The binder in this study covers a largely helical surface of a PIN domain-containing protein from Pyrobaculum, where nonpolar side chains lie among charged ones. It is a nanobody, a single antibody domain whose framework carries the loops CDR1, CDR2 and CDR3. Every statement about binding comes from a prediction of the interface, so structures and outcomes alike are computed rather than measured.

Target sequence: MTRGVVLGILDGELADVEREIVSGRLIPYISAVNLAEVEYVLRRRAGAEAASRVVDLLTKSRVFKVVDRLELHRAAAECKCKNAVAIGDCYAIALACLLGVKAYFRREVELERVVKRNRELEDVVYFI

Starting nanobody: QVQLVESGGGLVQAGASLRLSCAASGSLSSGFVDIMGWYRQAPGKQRELVAAILIADGTTNYADSVKGRFTISRDRAKNMVYLQMNSLKPEDTAVYYCNFLRILFGLIEESWGQGTQVTVSS

A model of the two together, with the target as the first chain:
Amino acid sequence: MTRGVVLGILDGELADVEREIVSGRLIPYISAVNLAEVEYVLRRRAGAEAASRVVDLLTKSRVFKVVDRLELHRAAAECKCKNAVAIGDCYAIALACLLGVKAYFRREVELERVVKRNRELEDVVYFI
Amino acid sequence: QVQLVESGGGLVQAGASLRLSCAASGSLSSGFVDIMGWYRQAPGKQRELVAAILIADGTTNYADSVKGRFTISRDRAKNMVYLQMNSLKPEDTAVYYCNFLRILFGLIEESWGQGTQVTVSS
Repeated sequence: MTRGVVLGILDGELADVEREIVSGRLIPYISAVNLAEVEYVLRRRAGAEAASRVVDLLTKSRVFKVVDRLELHRAAAECKCKNAVAIGDCYAIALACLLGVKAYFRREVELERVVKRNRELEDVVYFI
Repeated sequence: QVQLVESGGGLVQAGASLRLSCAASGSLSSGFVDIMGWYRQAPGKQRELVAAILIADGTTNYADSVKGRFTISRDRAKNMVYLQMNSLKPEDTAVYYCNFLRILFGLIEESWGQGTQVTVSS
């Protein structure tokens, strides 16, 4: 059984998520904006060449699917206007809504408070 | 969550050397993009990157201010990362923090050590 999932930023134990993806039980999706955030973090930590190489390897692996659609940008903007949520998190949430799947996030006090106040977000956001 | 323990700080004279160590709990997995490194923070200043190393292939990245003087290395078998600091200057005085960053398919996990003081007297 394969299920779609949108991955946000996760703090904590990634081993369970990795196991589910490797087994094929979860198929990870990422917005092009969130992939740019991954590259930005890598560039700051490992330098530009290493970051490009790592991102290329991740995208070539076909383990996850990159999404960049015009309707996603509108949905992310609407999420940002309605909620005190960072724009990158809005892209993960908007993508999950468009695909009919969950957006997976680490437990984080500020995001949890926002999600608890908004029933639309409660239907989409899953904390790991 | 990966836990980090630093050691090796202390008080030294300008021109001396120190070696910092950082022990990571848990596995440094080959299936993840794992980066370890060192940041430092002097009083009244922002925390800044000193050096980082990609665990899988050993690729390093250094701040310009330490190139040629500091060397980062790793021991994957022991889950250790080291910072060899040579030709120390008073400007290197700071609290040094070990950092761990893991990236899995757009998911980011980050951990910090408690810090170790390095003081370089003139």

Residues are numbered sequentially along each chain, not by an antibody scheme. Each round mutates the working design, the best nanobody so far, and is compared with it.

## Round 1

In CDR1, Phe32 rests against the target's Glu18, and in CDR3, Glu109 lies against the target's Leu14. What does F32Y+E109D do?

The pair brings a predicted gain and becomes the working design. Tyr32 hydrogen-bonds to the target's Glu18 and touches its Val22, while Asp109 lies against the target's Arg106. Tyrosine keeps the ring and adds a hydroxyl, which plausibly suits a spot where an acid adjoins a nonpolar side chain. This round cannot divide the credit between the mutations.

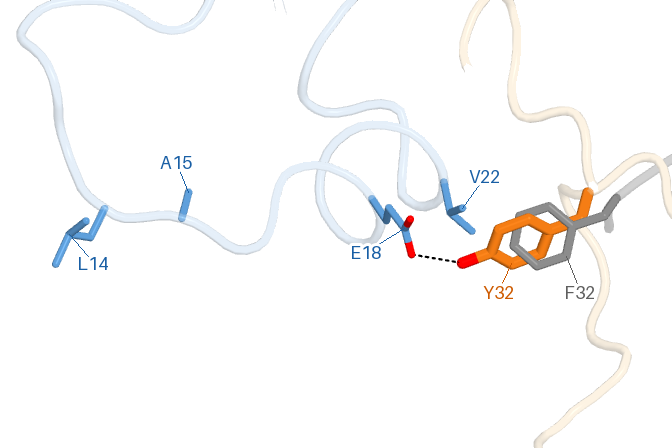
F32Y beside the target's Glu18 and Val22, with the old side chain gray, the new one orange and target residues blue. Each close-up shows one of several predicted models, with close polar atoms joined by dashes; the text counts only contacts that most of the models share.

## Round 2

CDR3's Leu104 contacts the target's Glu18, Ile21 and Val22, and Ile108 contacts its Val41. How does the design fare with L104F+I108F?

A predicted gain follows, and both mutations are kept. Phe104 has the same partners as the leucine, while Phe108 reaches the target's Thr2 and Val38 as well as Val41. The larger rings probably cover this mostly nonpolar surface more fully, though neither is tested alone.

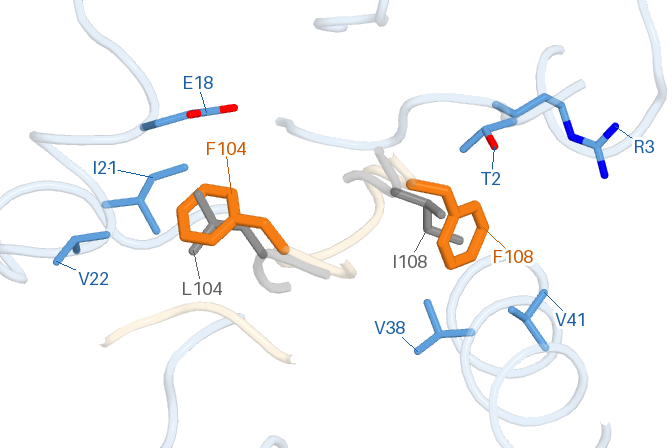
L104F+I108F among the target's Thr2, Glu18, Ile21, Val22, Val38 and Val41.

## Round 3

In CDR2, Thr59 hydrogen-bonds to the target's Arg53. Asn61 hydrogen-bonds to the backbone of the target's Arg45 and sits against its Ala46. What comes of T59G+N61Y?

The predicted loss is large, and the working design stands. The variant cannot be placed on the target with confidence, so its contacts are unknown. Glycine removes a hydroxyl and tyrosine puts a bulky ring in place of a small amide; either could be responsible.

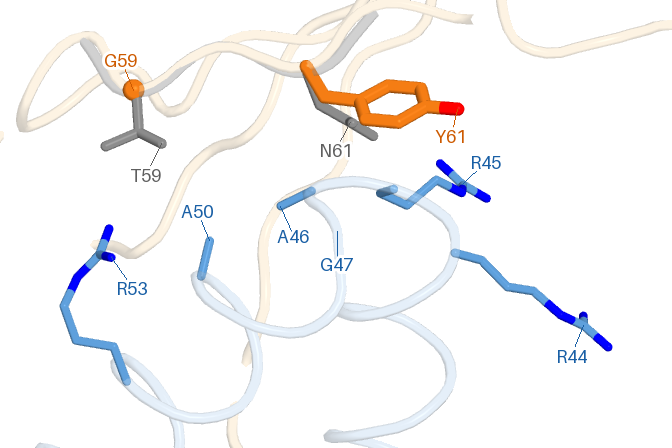
T59G+N61Y laid onto the earlier pose, near the target's Arg45, Ala46 and Arg53.

## Round 4

Leu101 in CDR3 leans on the target's Arg45. What is the effect of L101K?

It causes a large predicted loss and is dropped. No reliable binding arrangement emerges. Leucine can lie along the hydrocarbon part of an arginine, whereas lysine would bring a positive charge next to another, a likely source of repulsion.

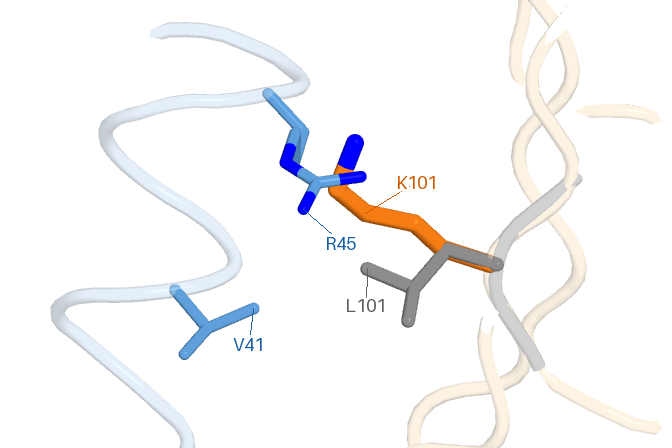
L101K laid onto the earlier pose, near the target's Val41 and Arg45.

## Round 5

The binder's Asn61 bonds to the backbone of the target's Arg45 and touches its Ala46. How does N61D, which exchanges the amide for an acid, compare?

This mutation is set aside after a large predicted loss. The nanobody adopts a different pose, in which Asp61 forms salt bridges with the target's Arg53 and Lys60 but also sits near the like charge of its Asp56. Aspartate is about the size of asparagine but cannot donate a hydrogen bond to a backbone carbonyl, which may be why the original arrangement is lost.

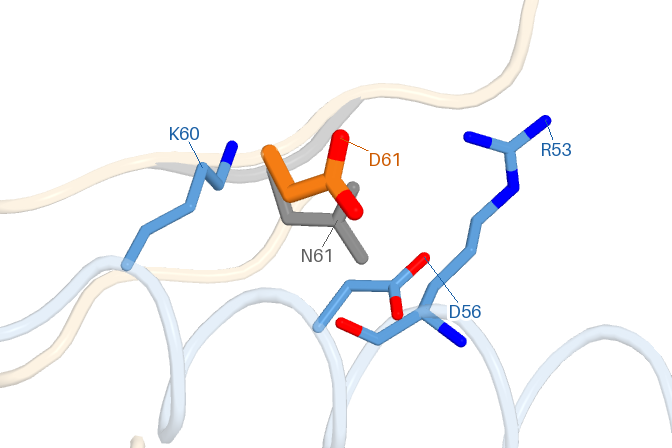
N61D with the old binder laid onto the new pose, near the target's Arg53, Asp56 and Lys60.

## Round 6

In the binder's CDR3, Phe105 contacts the target's Pro28 and Phe64, and Glu110 forms a salt bridge with its Arg45. Where does F105M+E110R lead?

It leads to a large predicted loss, and neither mutation is kept. The modelled complex is too uncertain to show contacts. Reversing the charge that faces the target's Arg45 is a plausible cause, but the methionine's part cannot be separated from it.

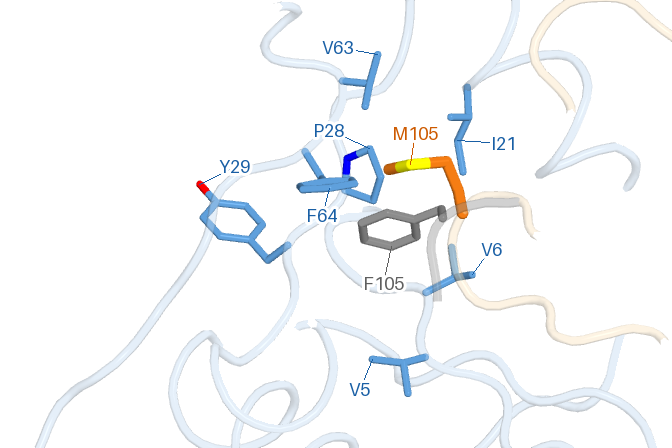
F105M laid onto the earlier pose, near the target's Val6, Ile21, Pro28 and Phe64.

## Round 7

N61L puts a nonpolar side chain of similar size in place of Asn61, which meets the target's Arg45 backbone and Ala46. What happens?

The working design stays, as the variant shows a large predicted loss. Its position on the target is unresolved. Leucine could touch an alanine but has no side-chain group for hydrogen bonding, which suggests that shape alone is not enough here.

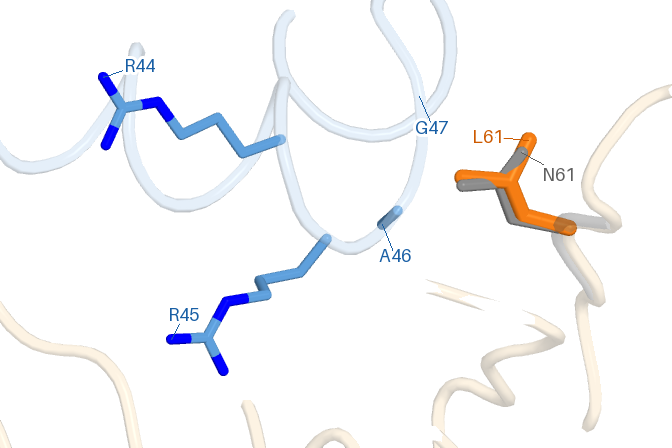
N61L laid onto the earlier pose, near the target's Arg44, Arg45, Ala46 and Gly47.

## Round 8

Ala52 in CDR2 only grazes the target's Arg45. What does the longer, polar side chain of A52Q do?

The result is a large predicted loss, so alanine remains. The nanobody binds differently in the model, with Gln52 just brushing the target's Arg53 and Leu57. These faint contacts explain little, though the original pose may lack room for glutamine.

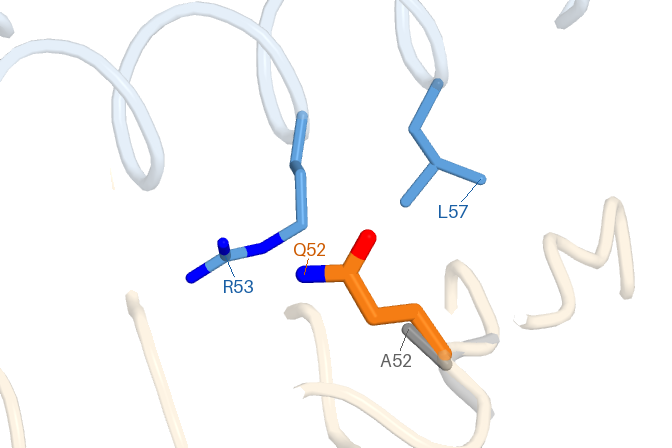
A52Q with the old binder laid onto the new pose, near the target's Arg53 and Leu57.

## Round 9

The binder's Asn61 holds the target's Arg45 backbone and Ala46, while the binder's Phe105 meets the target's Pro28 and Phe64. How does N61S+F105Y turn out?

Together they give a predicted loss and are discarded. The pose shifts, and Ser61 hydrogen-bonds farther along the target, to Ala46, Glu49 and Ala50. Tyr105 keeps the old partners and adds the target's Ile21 and Val63. Meanwhile the binder's Ile35 leaves the target's Arg45, and its Tyr39 bonds to that arginine's backbone instead of the side chain. The altered hold on Arg45 may outweigh the new contacts, but neither mutation can be singled out.

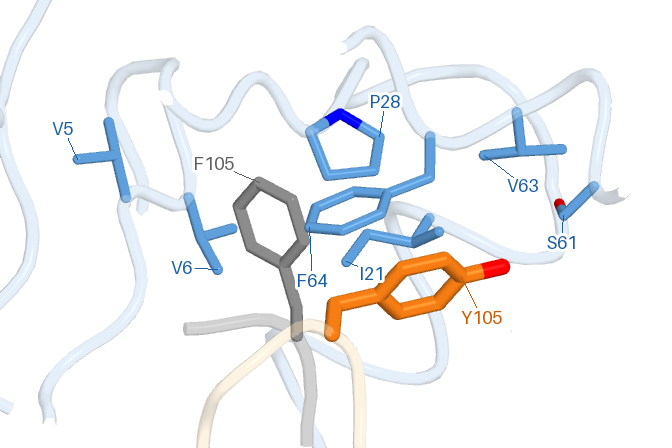
F105Y near the target's Ile21, Pro28, Val63 and Phe64.

## Round 10

Glu110 in CDR3 pairs with the charge of the target's Arg45. What follows from E110P?

Proline brings a large predicted loss and is not kept. No trustworthy pose is found. The mutation removes the acid needed for the salt bridge and also constrains the binder's backbone, and both effects could contribute.

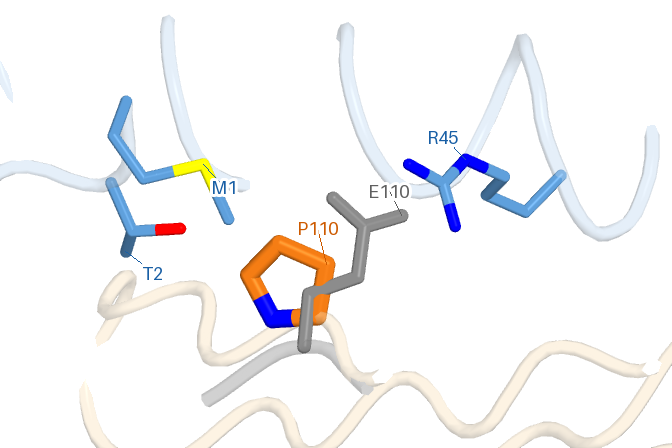
E110P laid onto the earlier pose, near the target's Met1, Thr2 and Arg45.

## Round 11

The binder's Phe105 sets its ring against the target's Pro28 and Phe64. What does the smaller, branched side chain of F105V do?

Valine yields a predicted gain and joins the working design. It retains both partners and adds the target's Val6 and Ile30. Its neighbours gain contacts too: Ile103 meets the target's Val38, Phe104 meets the target's Val6, and Gly106 makes a backbone-to-backbone hydrogen bond with the target's Gly4. A compact nonpolar side chain seems to let the whole loop settle closer.

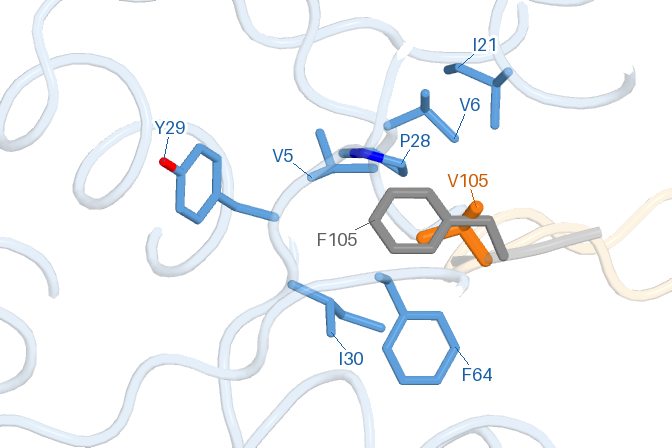
F105V among the target's Val6, Pro28, Ile30 and Phe64.

## Round 12

Asp109 in CDR3 now lies against the target's Arg106 and forms a salt bridge with it. How does D109E, a return to the starting residue, compare?

The reversal is a predicted loss, and aspartate stays. Glu109 hardly reaches the arginine, and although the binder picks up contacts with the target's Arg3 and Val5, its Phe104 and Val105 lose the target's Val6. Since the charge is unchanged, length is the likely issue: the shorter acid appears to make the salt bridge without disturbing the loop.

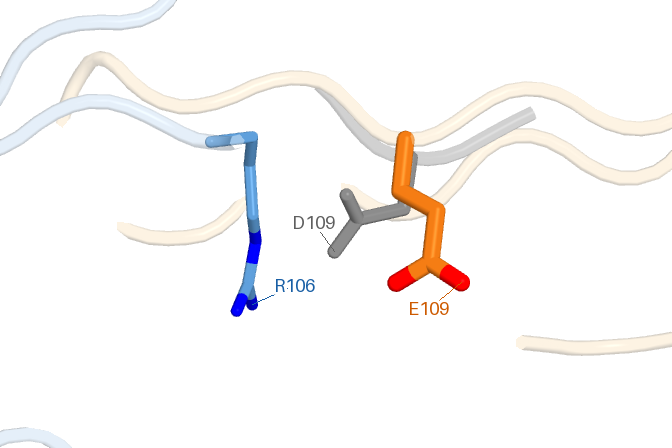
D109E beside the target's Arg106.

## Round 13

In CDR3, Phe108 covers the target's Thr2, Val38 and Val41, and Glu110 has its salt bridge to the target's Arg45. What comes of F108I+E110S?

A large predicted loss leaves the working design unchanged. In a shifted pose, Ile108 keeps only Val41 of those partners and makes a backbone hydrogen bond with the target's Leu10, while Ser110 scarcely touches the target's Arg45. The binder's Ile35 and Tyr39 change their hold as in round 9. Reduced packing and the missing salt bridge may both matter.

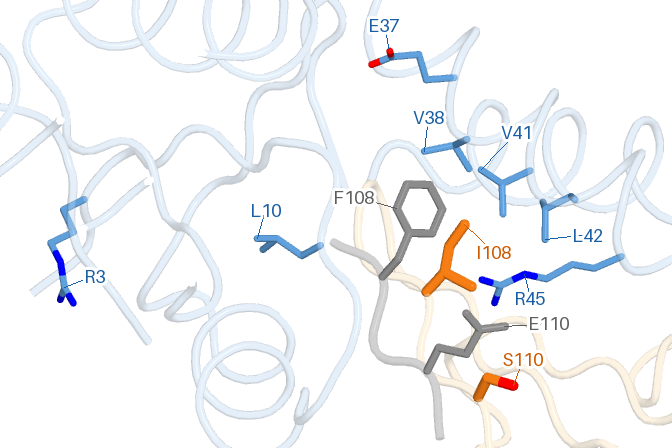
F108I+E110S near the target's Leu10, Val38, Val41 and Arg45.

## Round 14

N61R puts a long, positively charged side chain where Asn61 meets the target's Arg45 backbone and Ala46. What is the result?

The variant is dropped with a large predicted loss. Arg61 touches the target's Ala46 and Gly47, but bonds to the backbone of its Arg43 and Arg44 instead of Arg45. In CDR3, Val105 loses the target's Val6, and Gly106 loses its bond to the target's Gly4. Arginine can donate hydrogen bonds, but is probably too long to reproduce asparagine's geometry, and it adds positive charge beside a run of target arginines.

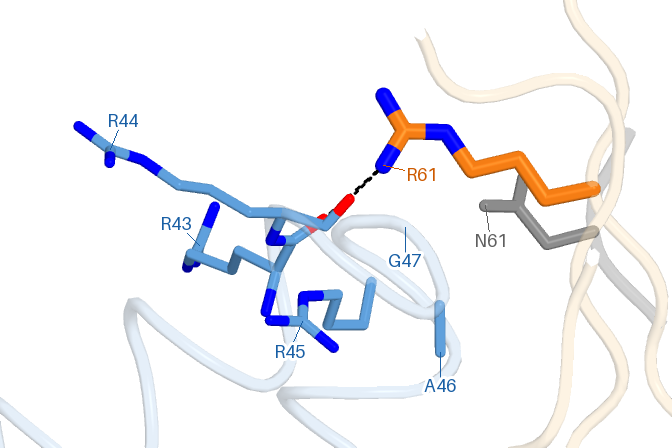
N61R near the target's Arg43, Arg44, Arg45, Ala46 and Gly47.

## Round 15

In CDR2, Ala52 lightly touches the target's Arg45, and Asn61 bonds to that residue's backbone and contacts the target's Ala46. How does A52P+N61E fare?

The pair produces a large predicted loss and is not carried forward. The pose shifts, with Pro52 against the target's Ala46 and Glu61 bonding to the backbone of the target's Ala48 and Glu49. The binder's Ile35 and Tyr39 again lose their usual hold on the target's Arg45. That change, along with repulsion between Glu61 and the target's Glu49, may explain the result, though the proline's share is unknown.

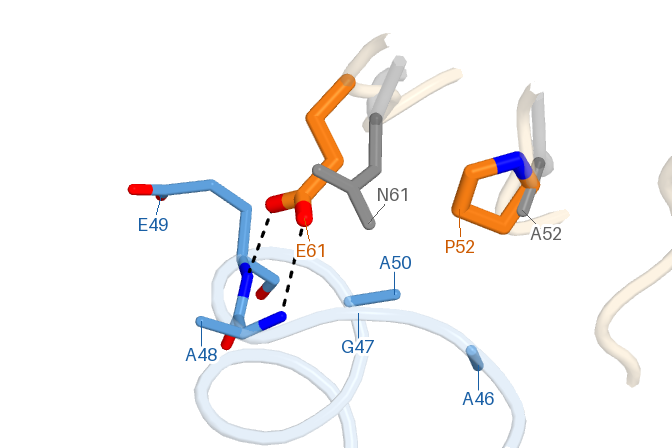
A52P+N61E with the old binder laid onto the new pose, near the target's Ala46, Gly47, Ala48 and Glu49.

## What the predictions favor

The best design is the one from round 11, carrying F32Y+L104F+F105V+I108F+E109D. It shows a large predicted gain over the start, and its interface is modelled with confidence.

Final nanobody: QVQLVESGGGLVQAGASLRLSCAASGSLSSGYVDIMGWYRQAPGKQRELVAAILIADGTTNYADSVKGRFTISRDRAKNMVYLQMNSLKPEDTAVYYCNFLRIFVGLFDESWGQGTQVTVSS

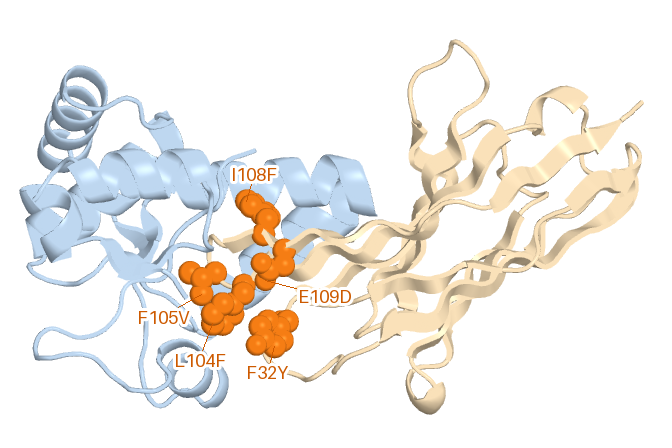
The final complex, with the target pale blue, the binder pale orange and the side chains that differ from the start as orange spheres.

The predictions favor a binder that surrounds the target's Arg45. The binder's Ile35, Tyr39, Leu49 and Leu101 lie against it, Tyr39 and Asn99 hydrogen-bond to it, Glu110 supplies an opposite charge, and Asn61 bonds to its backbone. Position 61 appears to need this small, neutral amide, since aspartate, leucine and arginine each give a large predicted loss on their own. Nearby, the binder's Asp57 and Thr59 engage the target's Arg53, though neither is tested alone.

On the target's nonpolar surface, the predictions favor side chains matched to the available space. Phenylalanines at binder positions 104 and 108, introduced together, cover the target's Ile21, Val22, Val38 and Val41. A compact valine at 105 fits among the target's Val6, Pro28, Ile30 and Phe64, with the adjoining binder backbone bonded to the target's Gly4 and Val5. A short acid at 109 suits the target's Arg106, and the favored design has a tyrosine at 32 bonded to the target's Glu18.

The changes to avoid, according to these predictions, are placing positive charge near the target's Arg45, replacing the binder's Asn61 or Glu110, enlarging its Ala52 and lengthening its Asp109. New hydrogen bonds or salt bridges elsewhere do not make up for a disturbed hold on Arg45 in any variant tried.